# Engineering an antibody Fv against a DUF2147 domain-containing protein

The target, a DUF2147 domain-containing protein from Bacteroidota (residues unprefixed): MKIAFAFCILFLSLTMHAQESLTGVWNMGQDNTKIKITEGKGIYEGRIASSDNADVKIGNLILKEVKLVDGKWKGKMYAPKKQEWFDAILKVEGKQLLVTVKSGWASQTLKWSKE

The starting Fv (heavy chain H: and light chain L:, each numbered sequentially): VH: EVQLVESGGGLIQPGGSLRLSCVVSGFTFSGADYSWIRQAPGKGLEWVSVISYDGDIKYADSVKGRFTISRDSSQNTLYLQMNSLRAEDTAVYYCARHTSTSDAWGQGTLVTVSS VL: DIQMTQSPSPLSASVGDRVTITCQASQDNGVLVNWYQQKPGKAPKLLIHDTDERAAGVPSRFSGSGSGTDFTFTISSLQPEDIATYYCQQATIGPYTFGGGTKVEIK

The predicted pose of the binder on its target:
Amino acid sequence: MKIAFAFCILFLSLTMHAQESLTGVWNMGQDNTKIKITEGKGIYEGRIASSDNADVKIGNLILKEVKLVDGKWKGKMYAPKKQEWFDAILKVEGKQLLVTVKSGWASQTLKWSKE
Amino acid sequence: EVQLVESGGGLIQPGGSLRLSCVVSGFTFSGADYSWIRQAPGKGLEWVSVISYDGDIKYADSVKGRFTISRDSSQNTLYLQMNSLRAEDTAVYYCARHTSTSDAWGQGTLVTVSS
Amino acid sequence: DIQMTQSPSPLSASVGDRVTITCQASQDNGVLVNWYQQKPGKAPKLLIHDTDERAAGVPSRFSGSGSGTDFTFTISSLQPEDIATYYCQQATIGPYTFGGGTKVEIK
């Protein structure tokens, strides 16, 4: 009984930790714009939760199809200025979320702060 | 079969100008990023410029204001206009086509800047 | 600008050896690194993009890894046709700088 109980706790802990490390509210910095990342069936999405910029539409999808692929969080990020979705790689480093957006061959890394 | 063929290299005096061309065949010209990379004789690779599929352009600091990258999709041709040439611009100039998973390079064209 | 410091250079190894080349970025800006092979008299060829992704048609003996400032390129079993100079490049923050190169020779 003790070994089986510890095994169940370990599995639950790993699942909760993975979910907590990416989910939550992240601040993009510019215009105090905040992105809420949520999970459903192993797929993560990010939506604008708030912004000091009145032209930013609350609830708009900014991250989609984010899932673990070969040890990396891969998905798409929306670039409003180009009206286009780009490949993105996400990495949690402490209180920062590094979002690397790939446009063809070139890439750009954004740093978002945990709220 | 993909081919990139550079031309327009040669011997030029300091302060002179040259225009390099890169003719692309075997691919749809649109939808990829194109770059110029140079290699001084006996030296390593140096990135010079890129034009992205969407028209965004970037330059190395050493060539900003002197070099202009451009393209003509109707002729499947990439250009590098080089003005105010200096001895340190002496190199083999490669054009390259980039996708998310592969690249293709030309054979290079030699530019020699000497008195 | 982000400088890429590459080592060793040069490198001599025997056929069948595991070869490791390192590349260090001057700053941790979340960069991704490409690795290129250049044989004498030829244009460079992309082997690894985005730090650890093999380009199309690249043999599985070539691999990349790393994060932060420290990046590694590995040839798991050196073959005679792998004689070349290898370059790293960061492709995240312009200018997209190359490392100084590592010439790999067979003993």

All structures and binding effects here, however plausible, are computed rather than measured.

## 1. Mutant at H:33

The replacement is H:aspartate 33 to tyrosine, in CDR-H1. The starting design, our first reference, has no reliable pose from which to read contacts. Following this replacement, the complex shows essentially unchanged predicted binding. The pose remains uncertain, and the reference stays.

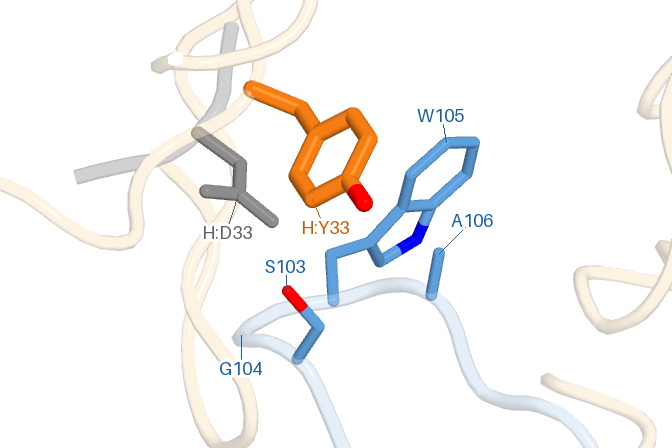
H:aspartate 33 to tyrosine near Gly104 and Trp105, with the old side chain gray, the new one orange and target residues blue. Only one of the repeated predictions is pictured each time, with dashes for its possible hydrogen bonds; the description keeps to bonds found in a majority of the models.

## 2. Mutant at H:53 and L:28

H:tyrosine 53 to asparagine (CDR-H2) accompanies L:aspartate 28 to arginine (CDR-L1); neither old residue has known contacts. With these replacements, predicted affinity falls. No dependable pose emerges to separate the lost ring from the reversed charge.

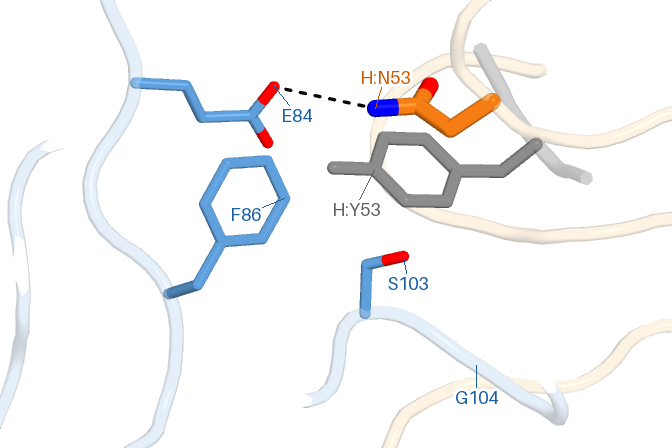
H:tyrosine 53 to asparagine near Glu84 and Phe86.

## 3. Mutant at H:53 and L:52

H:tyrosine 53 to aspartate joins L:aspartate 52 to phenylalanine (CDR-L2), again without known contacts. Scored against the target, this mutant gives a predicted loss in affinity. Its placement is too uncertain to suggest why.

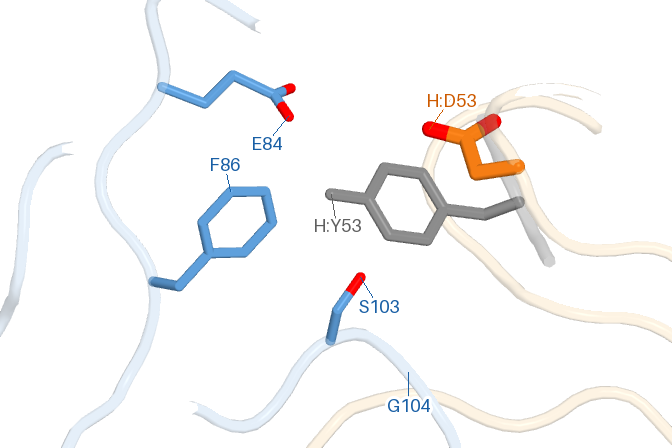
H:tyrosine 53 to aspartate near Glu84 and Phe86.

## 4. Mutant at H:53, H:100 and L:92

The replacements are H:tyrosine 53 to glycine, H:serine 100 to threonine (CDR-H3) and L:threonine 92 to phenylalanine (CDR-L3), all with unknown contacts. This binder is expected to bind less tightly, and its pose stays unresolved. Each mutant lacking H:Tyr53 has lost ground, hinting that the ring matters, but each carries other changes.

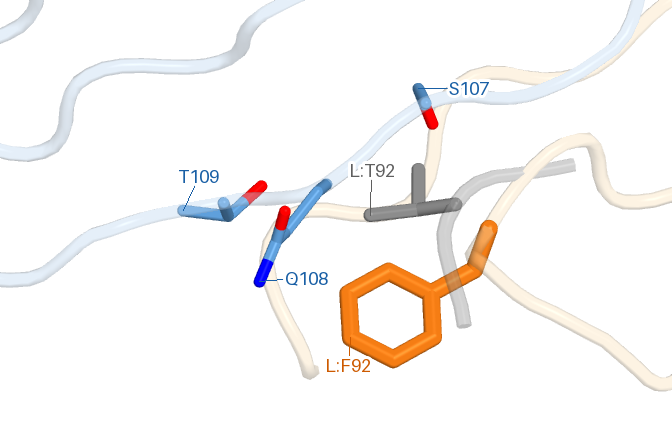
L:threonine 92 to phenylalanine near Ser107, Gln108 and Thr109.

## 5. Mutant at L:50

The replacement is L:aspartate 50 to proline, in CDR-L2, where no contacts can yet be assigned. Following it, the complex shows greatly improved predicted binding, and the mutant becomes the reference. A credible pose appears, with L:Pro50 against Lys102 and Ser107. Proline may help by stiffening the loop and removing a charge that is costly to bury.

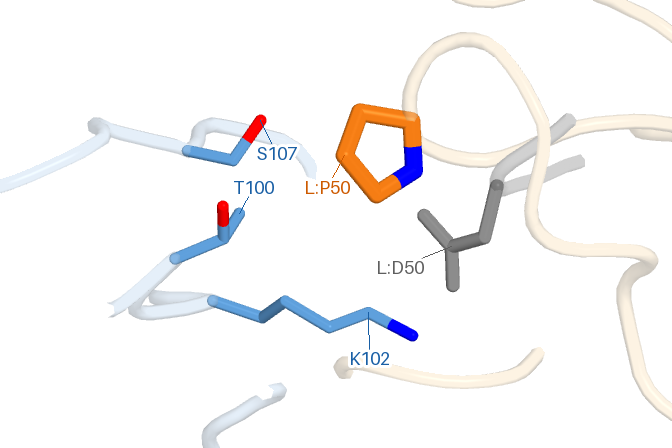
L:aspartate 50 to proline near Thr100, Lys102 and Ser107.

## 6. Mutant at L:32

L:leucine 32 to serine changes a CDR-L1 residue that rests on Ser107 and Gln108. With this replacement, predicted affinity rises, and the mutant becomes the reference. L:Ser32 hydrogen-bonds to both the backbone and side chain of Ser107, so a small hydroxyl probably suits this polar strand better than leucine. Elsewhere, H:Tyr53 leaves Phe86 and hydrogen-bonds to Glu84, and L:Asp28 gains a salt bridge to Lys111.

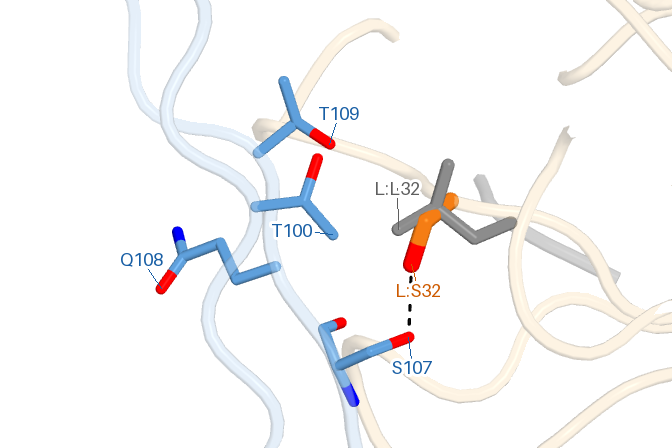
L:leucine 32 to serine near Ser107, Gln108 and Thr109.

## 7. Mutant at L:92

The replacement is L:threonine 92 to asparagine. The threonine hydrogen-bonds to the Ser107 backbone and lies against Gln108. Scored against the target, the mutant gives a predicted loss in affinity. L:Asn92 still touches Gln108 but bonds to Ser107 through its own backbone, while L:Ala91 leaves Trp105 and L:Asn29 loses its bond to Gln108. The branched threonine may hold these loops in better register.

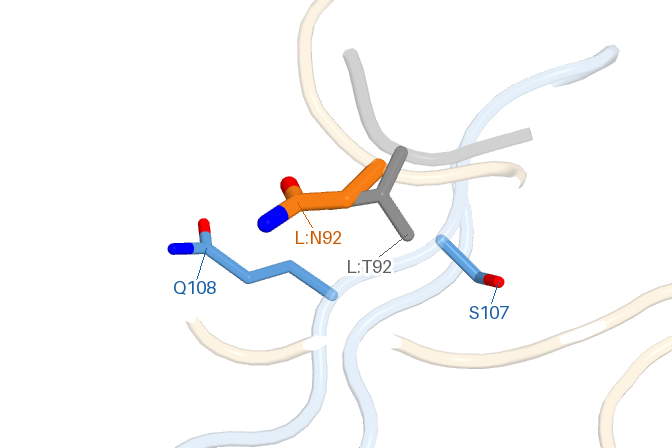
L:threonine 92 to asparagine near Ser107 and Gln108.

## 8. Mutant at H:100 and L:50

H:serine 100 to asparagine accompanies L:proline 50 to aspartate. The serine hydrogen-bonds to Asp87 and, through its backbone, to Lys102; the proline touches Lys102 and Ser107. Following these replacements, the binder is expected to bind far less tightly.

H:Asn100 keeps both bonds and adds packing on Lys102. L:Asp50 forms a salt bridge to Lys102 and a hydrogen bond to Ser107, though L:Ser32 loses its bond to the Ser107 backbone. Mutant 5 points to the aspartate as the likely cause, despite its attractive contacts.

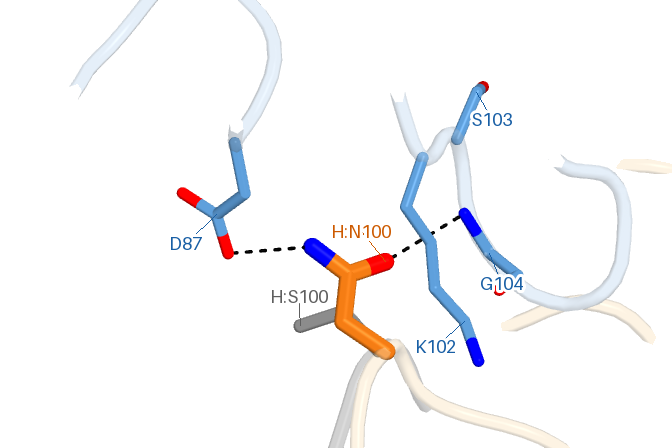
H:serine 100 to asparagine near Asp87 and Lys102.

## 9. Mutant at L:49 and L:52

L:histidine 49 to valine joins L:aspartate 52 to glycine. The framework histidine grazes Lys102 and Trp105; the aspartate forms salt bridges with Lys72 and Lys91. Following these replacements, the complex shows severely impaired predicted binding. L:Val49 only brushes Lys102, L:Gly52 makes no lasting contact, and L:Glu53 also loses its bridge to Lys72. Lost charge pairing is a plausible cause, although the valine may contribute.

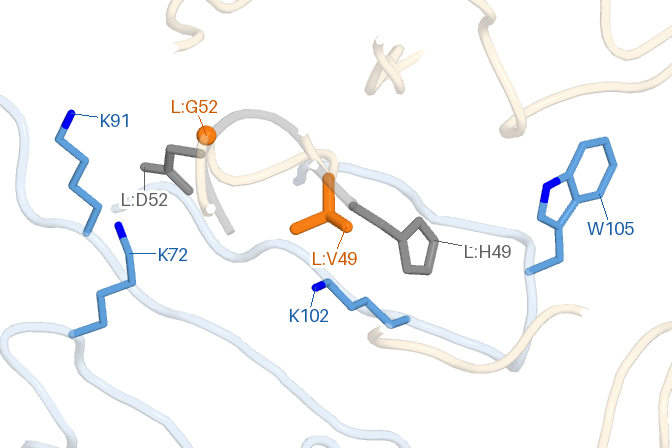
L:aspartate 52 to glycine and L:histidine 49 to valine, with Lys72, Lys91, Lys102 and Trp105.

## 10. Mutant at H:58

H:lysine 58 to tyrosine alters a CDR-H2 residue with no persistent target contact. With this replacement, predicted affinity falls. The tyrosine also makes no steady contact, and H:Asp56 even gains a salt bridge to Lys82, so the contacts do not explain the loss.

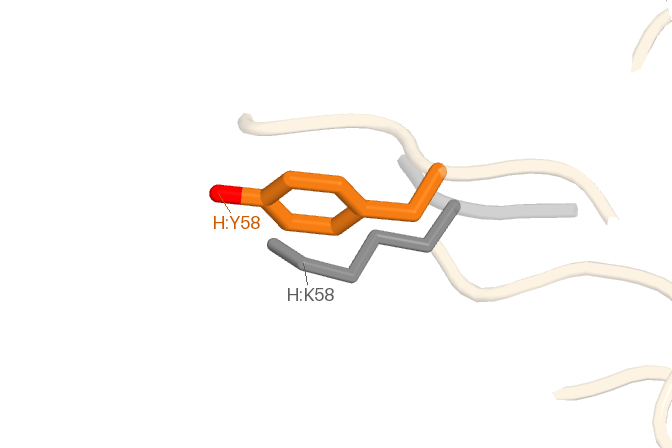
H:lysine 58 to tyrosine, with no target residue close enough to draw.

## 11. Mutant at H:100, L:50 and L:93

H:serine 100 to asparagine and L:proline 50 to aspartate, both beside Lys102, are combined with L:isoleucine 93 to phenylalanine. The isoleucine, in CDR-L3, has no stable contact. Scored against the target, this mutant gives a large predicted loss in affinity. L:Phe93 reaches Ala106 and Gln108, H:Asn100 adds a bond to the Gly104 backbone, and L:Asp50 pairs with Lys102. These additions apparently cannot make up for the proline.

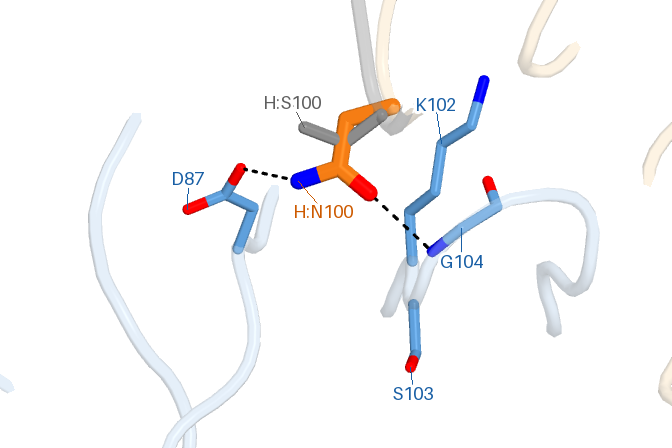
H:serine 100 to asparagine near Lys102 and Gly104.

## 12. Mutant at H:100, L:32 and L:50

The replacements are H:serine 100 to asparagine, L:serine 32 to tyrosine and L:proline 50 to aspartate. The old residues engage Asp87, Lys102 and Ser107. This binder is expected to bind far less tightly, and it has no reliable pose. A bulky ring at L:32 may compound the loss of proline.

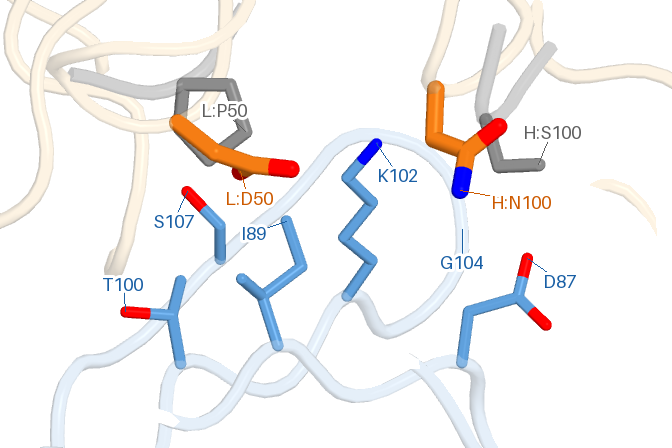
H:serine 100 to asparagine and L:proline 50 to aspartate, laid onto the reference pose near Asp87, Lys102 and Ser107.

## 13. Mutant at H:58 and L:95

H:lysine 58 to tyrosine accompanies L:proline 95 to glycine (CDR-L3). Neither old residue holds a contact with the target. Following these replacements, the complex shows improved predicted binding, and the mutant becomes the reference.

The new residues make no steady contact either, but H:Ser35, H:Ile37 and H:Val50 now meet Trp105, while H:Asp33 and L:Ala91 leave it. Since the tyrosine alone was unfavorable, glycine's flexibility, perhaps together with the tyrosine, may let Trp105 settle differently between the chains.

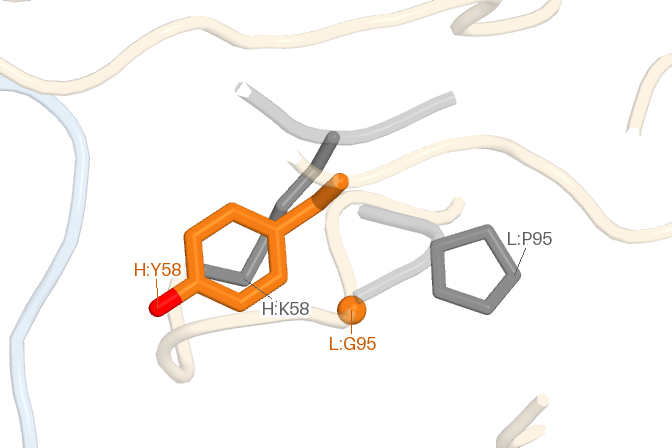
H:lysine 58 to tyrosine and L:proline 95 to glycine, with no target residue close enough to draw.

## 14. Mutant at H:100, L:29 and L:93

The replacements are H:serine 100 to asparagine, L:asparagine 29 to aspartate (CDR-L1) and L:isoleucine 93 to phenylalanine. The old residues touch Asp87 and Lys102, Gln108, and Ala106, respectively. With these replacements, predicted affinity rises, and the mutant becomes the reference.

H:Asn100 adds a bond to the Gly104 backbone, L:Asp29 keeps its backbone bond to Gln108, and L:Phe93 spreads across Phe86, Ser103 and Ala106. Longer polar reach and broader packing may both help, but no replacement is isolated. Two of them occurred in mutant 11, which strengthens the case against L:Asp50 there.

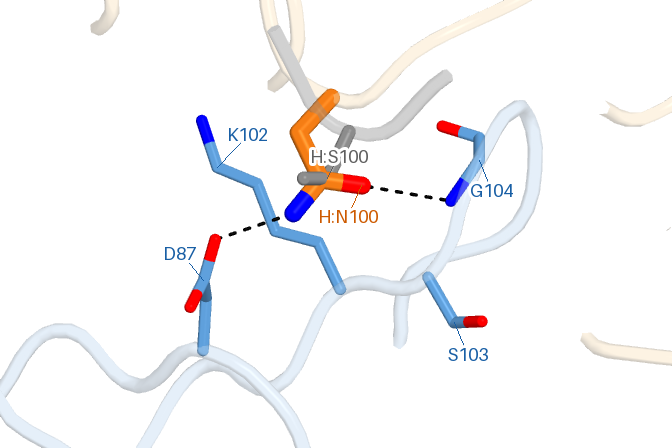
H:serine 100 to asparagine near Asp87, Lys102 and Gly104.

## 15. Mutant at L:50 and L:96

L:proline 50 to aspartate joins L:tyrosine 96 to methionine (CDR-L3). The proline now touches only Ser107, and the tyrosine lies against Trp105 and Ala106. Scored against the target, this mutant gives a large predicted loss in affinity. L:Asp50 bridges to Lys102, L:Met96 retains only Trp105, and H:Ser35 and H:Ile37 lose that tryptophan. A disturbed pocket may add to the cost of aspartate.

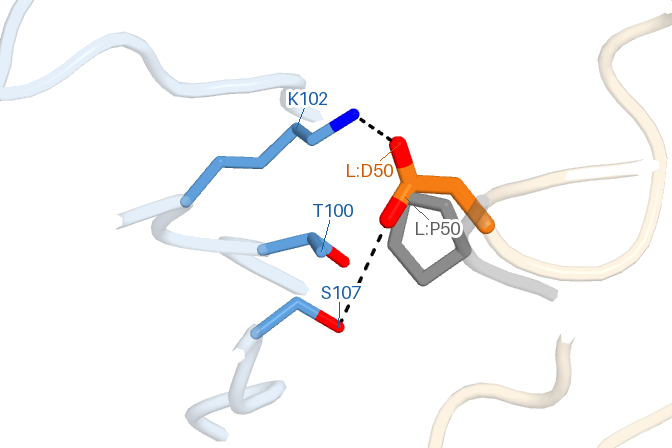
L:proline 50 to aspartate near Lys102 and Ser107.

## 16. Mutant at L:32 and L:50

L:serine 32 to tyrosine and L:proline 50 to aspartate replace two partners of Ser107. Following these replacements, the binder is expected to bind far less tightly. L:Tyr32 lies on Ile89 instead, L:Asp50 engages Lys72 and Lys102, and L:His49 loses its bonds to Lys102 and Gly104. The light chain seems to have shifted on the target.

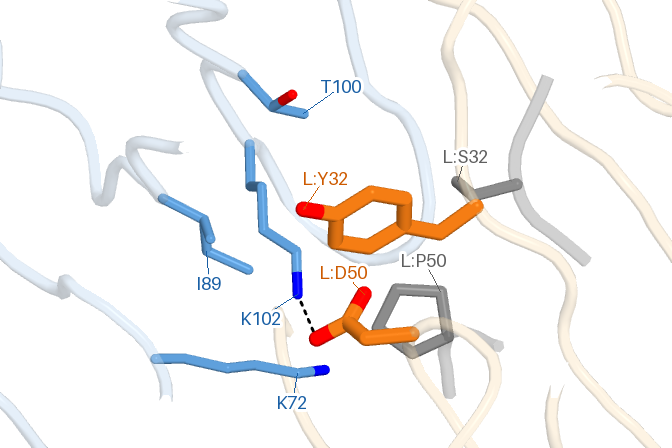
L:serine 32 to tyrosine and L:proline 50 to aspartate near Lys72, Ile89 and Lys102, with the old binder laid onto the new pose.

## 17. Mutant at H:34 and L:50

H:tyrosine 34 to valine (CDR-H1) accompanies L:proline 50 to aspartate. The tyrosine has no lasting target contact; the proline rests on Ser107. Following these replacements, the complex shows severely impaired predicted binding. H:Val34 likewise stays clear, and L:Asp50 again pairs with Lys102, while H:Asn100 and L:Asp29 lose their backbone bonds to Lys102 and Gln108. The aspartate is again suspect, though the valine's share is unknown.

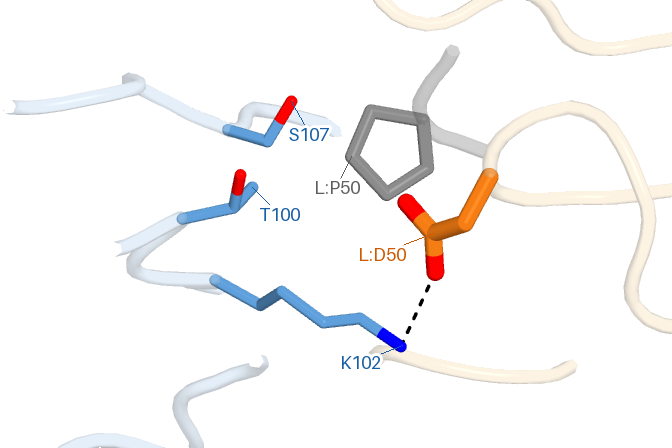
L:proline 50 to aspartate near Thr100, Lys102 and Ser107.

## 18. Mutant at L:32 and L:92

L:serine 32 to tyrosine joins L:threonine 92 to asparagine. The serine hydrogen-bonds to Ser107, which the threonine only skims. With these replacements, predicted affinity falls sharply, and no trustworthy pose remains. The tyrosine may crowd the strand, but the asparagine was already unfavorable alone.

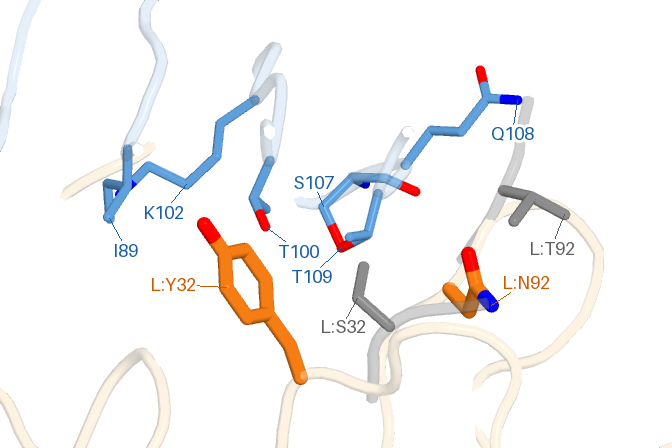
L:serine 32 to tyrosine and L:threonine 92 to asparagine near Ser107 and Gln108.

## What the target wants from a binder

Mutant 14 is the best design, with a confidently modelled interface and far better predicted binding than the start. It carries H:Tyr58, H:Asn100, L:Asp29, L:Ser32, L:Pro50, L:Phe93 and L:Gly95.

Its sequence: VH: EVQLVESGGGLIQPGGSLRLSCVVSGFTFSGADYSWIRQAPGKGLEWVSVISYDGDIYYADSVKGRFTISRDSSQNTLYLQMNSLRAEDTAVYYCARHTNTSDAWGQGTLVTVSS VL: DIQMTQSPSPLSASVGDRVTITCQASQDDGVSVNWYQQKPGKAPKLLIHPTDERAAGVPSRFSGSGSGTDFTFTISSLQPEDIATYYCQQATFGGYTFGGGTKVEIK

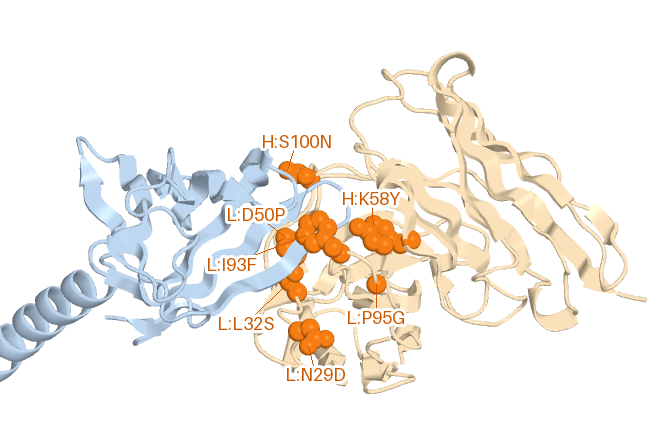
The final complex, with the target pale blue, the binder pale orange and side chains that differ from the start as orange spheres.

The predictions favor a largely hydrophobic and aromatic pocket for Trp105, built from both chains. Its lining includes H:Ile37, H:Val50, H:His98, L:His49, L:Tyr96 and L:Phe98, with a hydrogen bond from L:Tyr36. Beside Ser107, they favor proline at L:50 and a small hydroxyl at L:32, the two gains traced to single replacements, along with threonine at L:92.

Support is less direct for a flexible glycine at L:95, an aromatic ring at L:93 against Phe86, and a polar H:100 reaching Asp87 and Gly104. Around the rim, H:Tyr53 bonds to Glu84 and acidic residues meet the target's lysines: L:Asp52 and L:Glu53 at Lys72, L:Asp28 at Lys111, and H:Asp54 and H:Asp56 at Lys82.

The predictions disfavor bulk at L:32, asparagine at L:92 and, tentatively, removal of H:Tyr53 or L:Asp52. Above all, they disfavor aspartate at L:50: every mutant that restores it fares far worse, even when it forms a salt bridge with Lys102.